# A nanobody against a THAP domain

A tryptophan near the end of the target's chain was the landmark of this site, its broad ring surrounded by the nanobody's framework and loops. The target was THAP domain-containing protein 1 from Acanthomorphata, possibly just one domain of it. All structures and binding outcomes here were predicted by computer, and none was measured.

Target sequence: MAQSKRKCYCSVPSCSNNKQKFPYLSFHKFPVDAEKRARWVRAIKREGPSFKILRGSTFVCSRHFAPDDVYTTASGRNRIRQGAVPSGFHWNDWGKGKG

Starting nanobody: QVQLQESGGGLVQAGGSLTLSCAVSGLTDDNYENGWFRQAPGKEREFVAAIEVIGGPTYYTDSVKGRFTISRDNAKNTVFLQMNSLKPEDTAVYYCAARTILPLPTGAVRPLNSYWGQGTQVTVSS

Predicted starting complex, target first:
Amino acid sequence: MAQSKRKCYCSVPSCSNNKQKFPYLSFHKFPVDAEKRARWVRAIKREGPSFKILRGSTFVCSRHFAPDDVYTTASGRNRIRQGAVPSGFHWNDWGKGKG
Amino acid sequence: QVQLQESGGGLVQAGGSLTLSCAVSGLTDDNYENGWFRQAPGKEREFVAAIEVIGGPTYYTDSVKGRFTISRDNAKNTVFLQMNSLKPEDTAVYYCAARTILPLPTGAVRPLNSYWGQGTQVTVSS
């Protein structure tokens, strides 16, 4: 069976992760619910008229979710829990430890 | 004891280039990210660029994309920031950072500890 070419690019500013380069990452569609979807848009700082969400092509990669928000199903798929919002970004999550 | 030592800062004219280096010592070859942050006078420290040691993903703030390149020499435990086409707005103290992480099978990461260098001044004159 030919491997499906899936063009999953992360929508987070500053992030250029995609499924081909980093197949160990999972890529998650924006929620169907408009209020939850708006929370994701705000969280990733993509508010504005130029950002368009297309369910077949607009994703956020697993790198940007809290560890407890992503789980692996029995079939090996990675999923996000209901209600999860992306929260881990290079602009906000460095400095949690001490050095 | 983890230490990060920046070098390569200085004064450069607009349009010029500089390379910042950061030697990392005392940190094992566990999973971590290296990053560069900068702080201009009167402003908050802001993210510039990062590289994950495993796999090599890179991240850049929008204002430096296409001009700055982060890279690592794993044998020397040294991270670099190549800064091209410098602008006066790039003037800041640049801080090297490292953050240990626990990568999870899900592709998420659990941040563990963060470490910071003392900073190196970059001044871009017009």
């Amino acid at each position: 069976m030919a491997q499906s070419k899936r063009k999953c690019y992360c929508s987070v500013p500053s992030c250029s992760n995609n499924k081909q380069k980093f197949p160990y990452l999972s890529f998650h569609k924006f929620p169907v619910d408009a209020e939850k979807r708006a929370r994701w848009v705000r969280a990733i700082k993509r508010e504005g008229p130029s950002f368009k969400i297309l369910r077949g092509s607009t994703f956020v990669c697993s790198r940007h979710f809290a560890p407890d928000d992503v789980y692996t199903t029995a079939s090996g798929r990675n999923r996000i829990r209901q209600g999860a919002v992306p929260s881990g970004f290079h602009w906000n999550d460095w400095g949690k430890g001490k050095g | 004891q983890v230490q990060l030592q920046e070098s390569g800062g200085g004064l450069v004219q607009a349009g010029g280039s500089l390379t910042l280096s950061c030697a990392v010592s005392g940190l094992t070859d566990d999973n971590y990210e290296n990053g560069w942050f900068r702080q201009a006078p009167g402003k908050e420290r802001e993210f510039v660029a990062a590289i994950e040691v495993i796999g090599g993903p890179t991240y850049y703030t929008d204002s430096v994309k296409g001009r700055f390149t982060i890279s690592r020499d794993n044998a020397k435990n040294t991270v670099f920031l190549q800064m091209n086409s410098l602008k006066p707005e790039d003037t800041a103290v640049y801080y090297c950072a490292a953050r240990t992480i626990l990568p999870l099978p899900t592709g998420a990461v659990r941040p563990l500890n963060s470490y910071w260098g003392q900073g190196t001044q970059v001044t871009v004159s017009s």

Residues are numbered sequentially along each chain, without an antibody numbering scheme. Every change was made in the binder, and each mutant was built on and compared with the best design so far, called the template.

## CDR2 and the tryptophan patch

Against the template, P57L with Y59R was predicted to bind far worse. The binder's Pro57 had rested on the target's Phe22, while its Tyr59 lay against the target's Cys15, Asn17 and His90 and hydrogen-bonded to Asn17. The mutant had no reliable pose, and the two changes could not be judged separately.

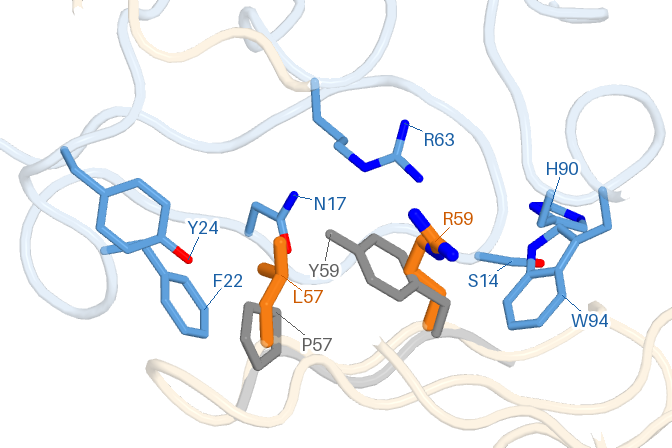
P57L and Y59R near the target's Asn17, Phe22 and His90, with old side chains gray, new ones orange and target residues blue. Here and below, any dashes link polar atoms that lie close in one sampled model; the text counts only contacts that most of the models share.

I read N34M as a loss in predicted binding. Asparagine and methionine alike only grazed the target's Trp94, so the contacts did not explain it.

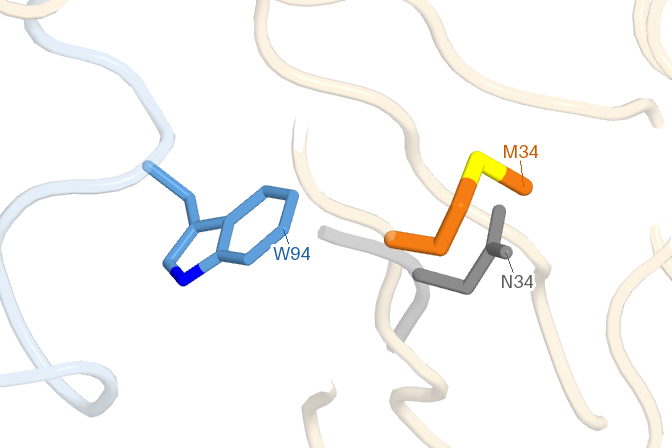
N34M beside the target's Trp94.

The A98Y, S114G mutant was modelled to engage the target far less strongly than the template. Both original residues had brushed the target's Trp94, and no convincing pose remained. Tyrosine may have crowded the area, or glycine may have loosened CDR3.

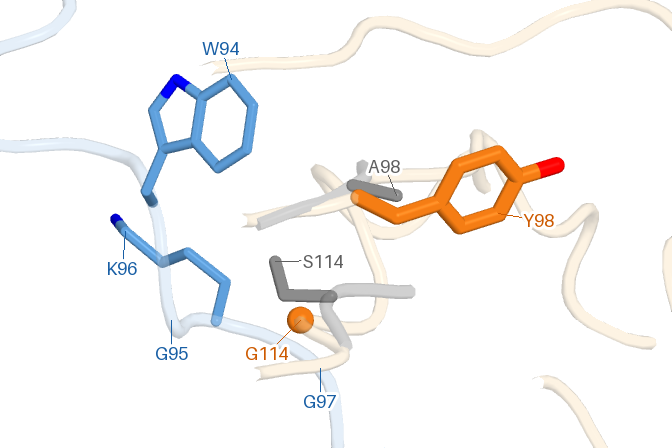
A98Y and S114G, laid onto the template's pose, near the target's Trp94 and Gly95.

P57V with A108F came out far worse in the prediction, without a dependable pose. The binder's Pro57 had met the target's Phe22, and its Ala108 had skimmed the target's Ser62, Phe65, Pro67 and Val70. Losing proline's rigidity or adding a bulky ring could each have been responsible.

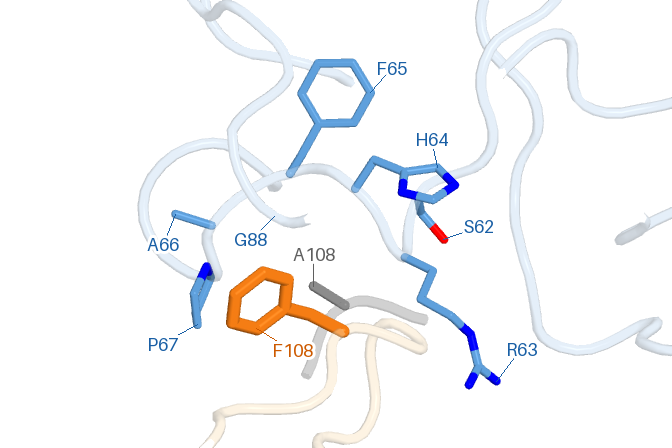
A108F near the target's Ser62, Phe65 and Pro67.

To my eye, Y59F with Y115A was a large loss for computed binding, and its pose was uncertain. Phenylalanine lacked the hydroxyl that probably bonded to the target's Asn17. The binder's Tyr115 had made no lasting target contact but might have supported CDR3.

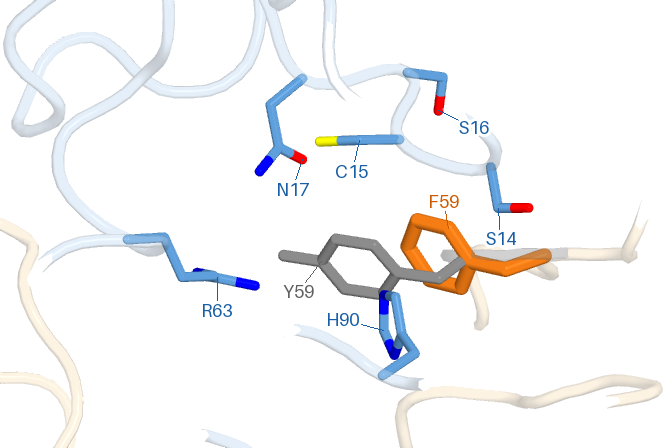
Y59F near the target's Cys15, Asn17 and His90.

The Y59I mutant was expected to hold the target far more weakly than the template. This change alone left no credible pose. Isoleucine offered neither a flat ring for the target's Cys15 and His90 nor a polar tip for Asn17, suggesting that hydrophobicity was not enough here.

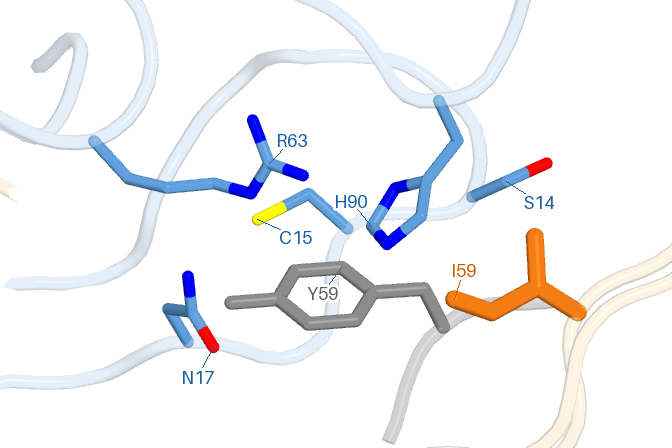
Y59I near the target's Cys15, Asn17 and His90.

Compared with the template, L112G with S114I was predicted to be far worse and could not be placed reliably. The binder's Leu112 had no persistent target contact, and its Ser114 only skirted the target's Trp94, Gly95 and Gly99. The cause may have lain in the shape of CDR3.

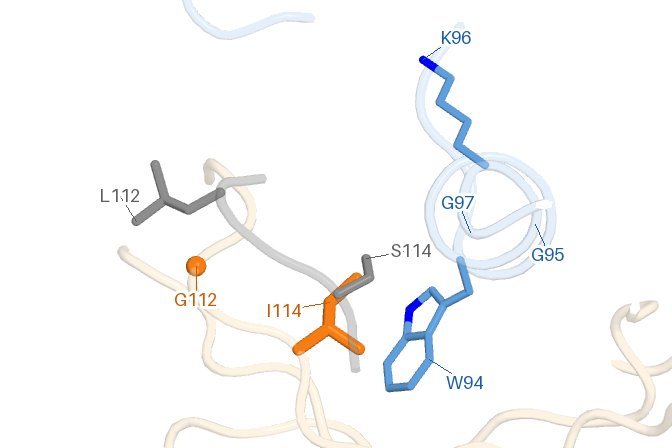
L112G and S114I near the target's Trp94, Gly95 and Lys96.

I counted P57Y with R110S as a heavy loss in modelled binding, with no settled pose. The binder's Pro57 had packed against the target's Phe22, and its Arg110 had touched the target's Pro67 and formed a salt bridge with Asp68. Serine could not supply that charge, though either change might have been the cause.

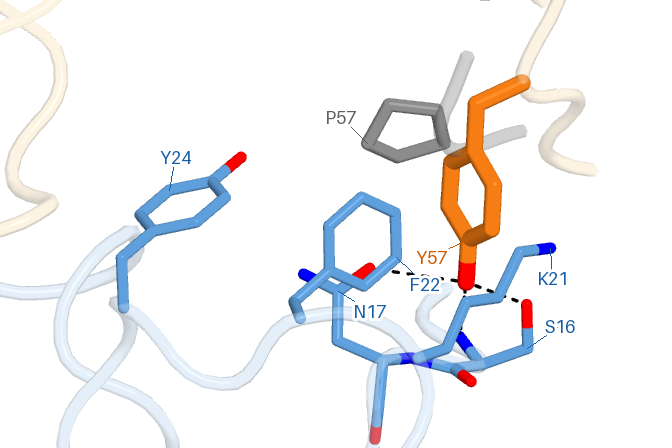
P57Y near the target's Phe22 and Tyr24.

The P57W, S114I mutant was predicted to engage far less strongly than the template and gave no trustworthy pose. It enlarged the binder residues facing the target's Phe22 and Trp94. Both positions had featured in earlier losses, but never alone.

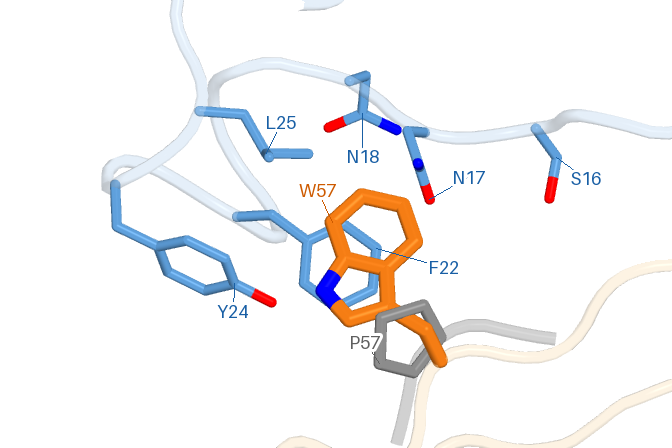
P57W, laid onto the template's pose, near the target's Asn17, Phe22 and Tyr24.

G55T with T58I scored as a better predicted binder and became the template. The binder's Gly55 had barely reached the target's Phe22, whereas Thr55 made a backbone hydrogen bond to the target's Tyr24. Binder position 58 stayed peripheral, grazing the target's Ser16 but no longer Ser14.

Elsewhere, the binder's Gly107 gained backbone hydrogen bonds to the target's Ser62 and Arg63, and its Lys65 bonded to the backbone of the target's Pro13. The target's Arg63 lost a salt bridge with the binder's Glu33 but also escaped the like charge of the binder's Arg99. The binder's Ala50 left the target's His90. The gain perhaps reflected this wider resettling, and neither change could claim it alone.

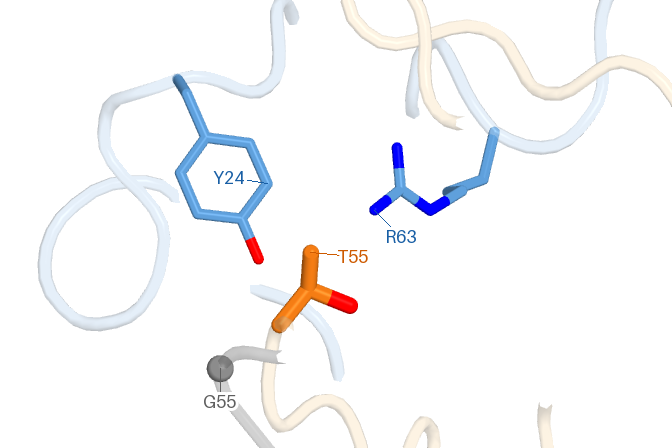
G55T near the target's Tyr24 and Arg63.

## CDR3 and the surface around Pro67

As I saw it, T106L was a loss for predicted binding. The binder's Thr106 had packed against the target's Val70 and Tyr71, with a backbone hydrogen bond to Asn78. Leucine touched Val70 and Asn78, gave up Tyr71, and bonded through its backbone to Ser62 instead. The binder's Ala108 gained contact with the target's Pro67, but hydrogen bonds from binder residues 55, 65 and 107 to the target's Tyr24, Pro13 and Ser62, respectively, disappeared. The compact threonine probably seated the loop better.

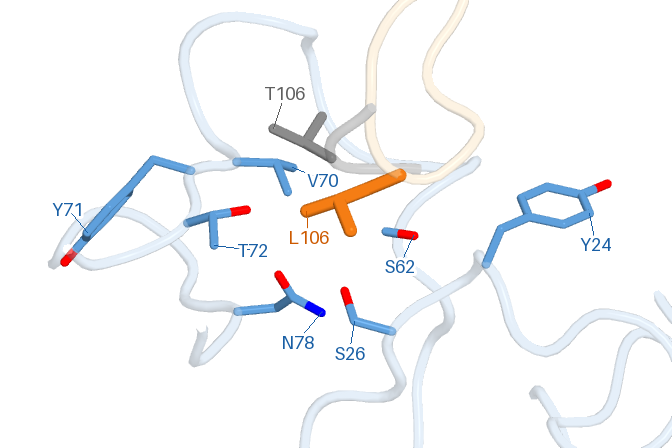
T106L near the target's Ser62, Val70, Tyr71 and Asn78.

The R110F, N113A mutant was computed to engage far more weakly than the template, with no believable pose. In this template the binder's Arg110 lay against the target's Pro67 without its earlier salt bridge, and its Asn113 just reached the target's Lys96. These modest contacts did not account for so large a drop.

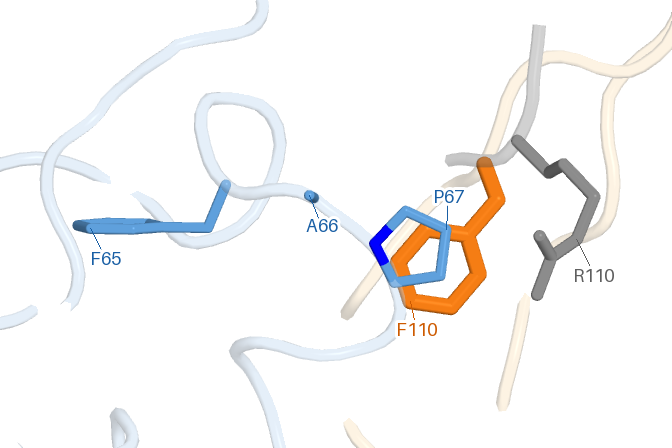
R110F near the target's Phe65, Ala66 and Pro67.

Set against the template, L112V was predicted to be about equivalent and was not kept. The binder's Leu112 had by now acquired a backbone hydrogen bond to the target's Lys96, while valine made no lasting contact. That bond apparently mattered little.

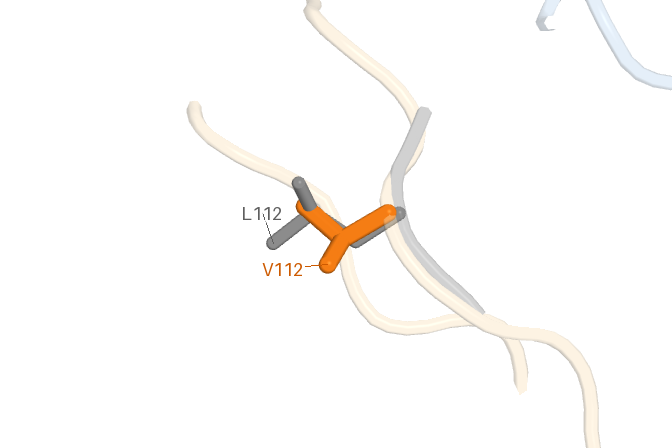
L112V, with no target residue close enough to be drawn.

I took L104Y as a gain in predicted binding, and it became the template. Both leucine and tyrosine packed against the target's Pro67, but aromatic faces often pair well with proline rings, which may explain the improvement. The binder's Ala108 also settled onto Pro67, and its Thr106 added a backbone hydrogen bond to the target's Ser62. The bond from the binder's Thr55 to the target's Tyr24 was lost, so it seemed dispensable.

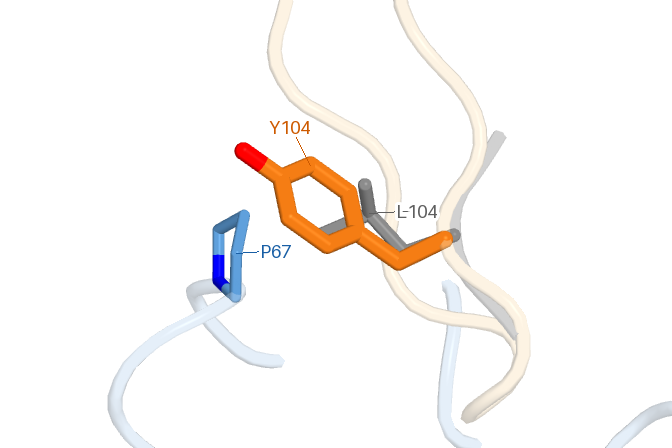
L104Y beside the target's Pro67.

## Across the His90, Trp94 and Arg63 contacts

The Y59F, A98G mutant was modelled to bind less strongly than the template. Phenylalanine kept tyrosine's packing against the target's Ser14, Cys15 and His90 but lost the hydrogen bond to Asn17. Glycine, like alanine, only brushed the target's Trp94. The missing hydroxyl was a plausible cause, consistent with every earlier replacement of the binder's Tyr59, although A98G could have contributed.

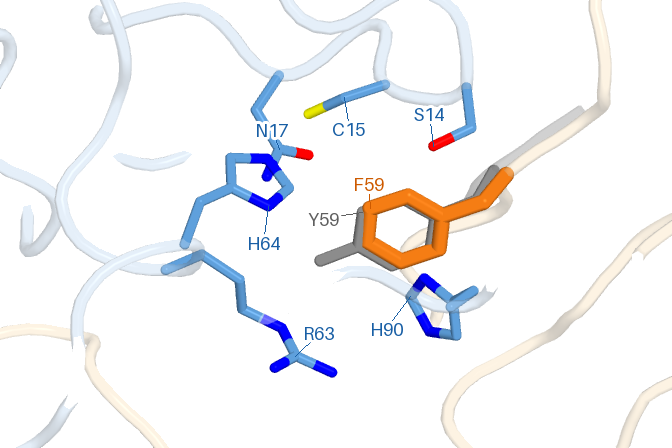
Y59F near the target's Ser14, Cys15, Asn17 and His90.

Relative to the template, N34L was predicted to be far worse. The binder's Asn34 had hardly touched the target's Trp94, yet with leucine the pose shifted, and the binder's Phe37, Ala97 and Arg99 all lost their packing on that ring. Together with N34M, this suggested that asparagine helped shape the surface receiving Trp94 in a way larger hydrophobic residues could not.

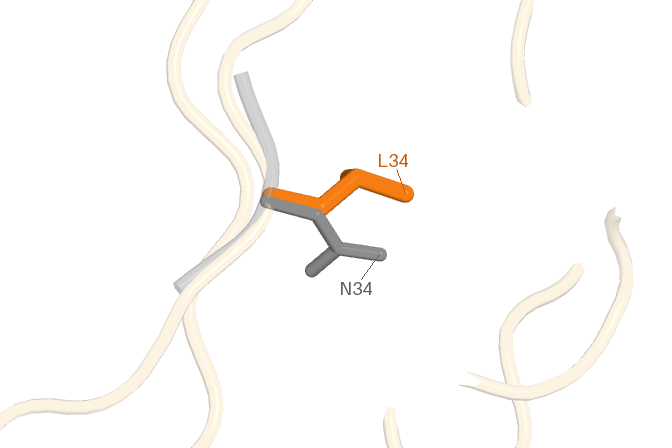
N34L, with the template laid onto the new pose and no target residue close enough to be drawn.

I judged G107S a large loss for computed binding. The binder's Gly107 had made backbone hydrogen bonds to the target's Ser62 and Arg63, and with serine no reliable pose emerged. The loop probably needed glycine's close approach or its unusual backbone angles.

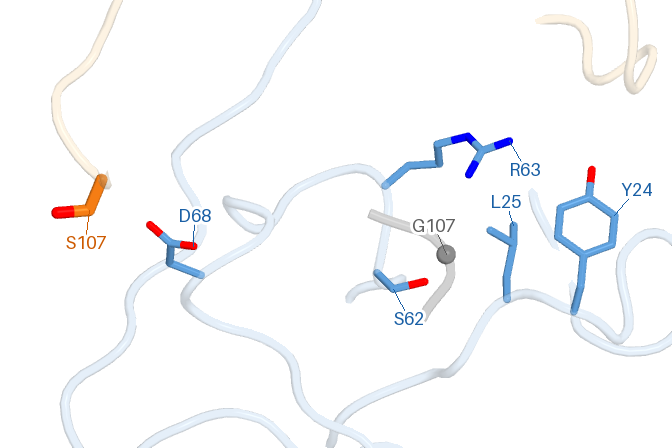
G107S, laid onto the template's pose, near the target's Ser62 and Arg63.

The G107D, A108W mutant was expected to engage far less strongly than the template and lacked a convincing pose. It enlarged both the glycine bonded to the target's Ser62 and Arg63 and the alanine resting on its Pro67. Given G107S, losing glycine may have been enough, leaving tryptophan's effect unknown.

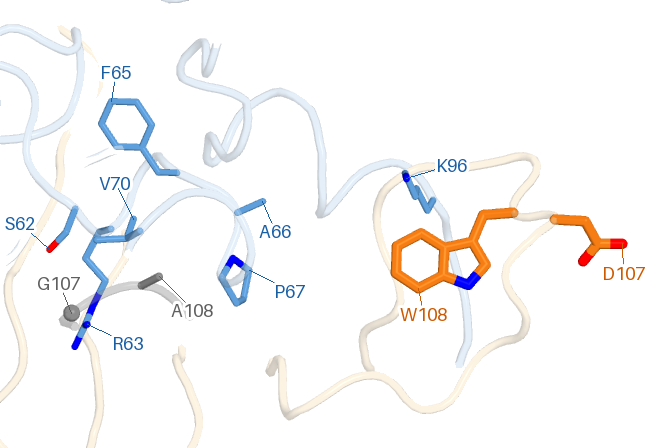
G107D and A108W, laid onto the template's pose, near the target's Ser62, Arg63 and Pro67.

## The whole interface

The best design carried G55T, T58I and L104Y. It was predicted to bind far better than the starting nanobody, although its modelled interface was only moderately confident.

Final nanobody: QVQLQESGGGLVQAGGSLTLSCAVSGLTDDNYENGWFRQAPGKEREFVAAIEVITGPIYYTDSVKGRFTISRDNAKNTVFLQMNSLKPEDTAVYYCAARTILPYPTGAVRPLNSYWGQGTQVTVSS

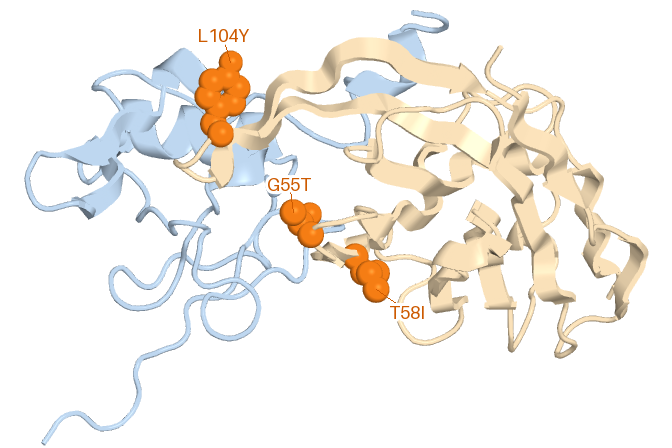
The final complex, with the target pale blue, the binder pale orange and side chains that differ from the start as orange spheres.

The predictions favored enclosing the target's Trp94 with the binder's Glu33, Phe37, Ala97, Arg99 and Trp116, with asparagine kept at binder position 34. They favored tyrosine at binder position 59, its ring against the target's Ser14, Cys15 and His90 and its hydroxyl available to Asn17. Salt bridges from the binder's Glu52 to the target's Arg63, and from its Arg99 to the target's Asp93, persisted but were never tested directly.

In CDR3, the predictions favored tyrosine at 104 against the target's Pro67, threonine at 106 against its Val70 and Tyr71, and glycine at 107 beside its Ser62 and Arg63. In CDR2, they favored Thr55 and Ile58 as a pair. They argued against larger hydrophobic residues at binder positions 34 and 106, a side chain at 107, and replacing Tyr59. Replacing the binder's Pro57, Arg110 or Ser114, or enlarging its Ala108, also looked risky, though that evidence came only from paired changes.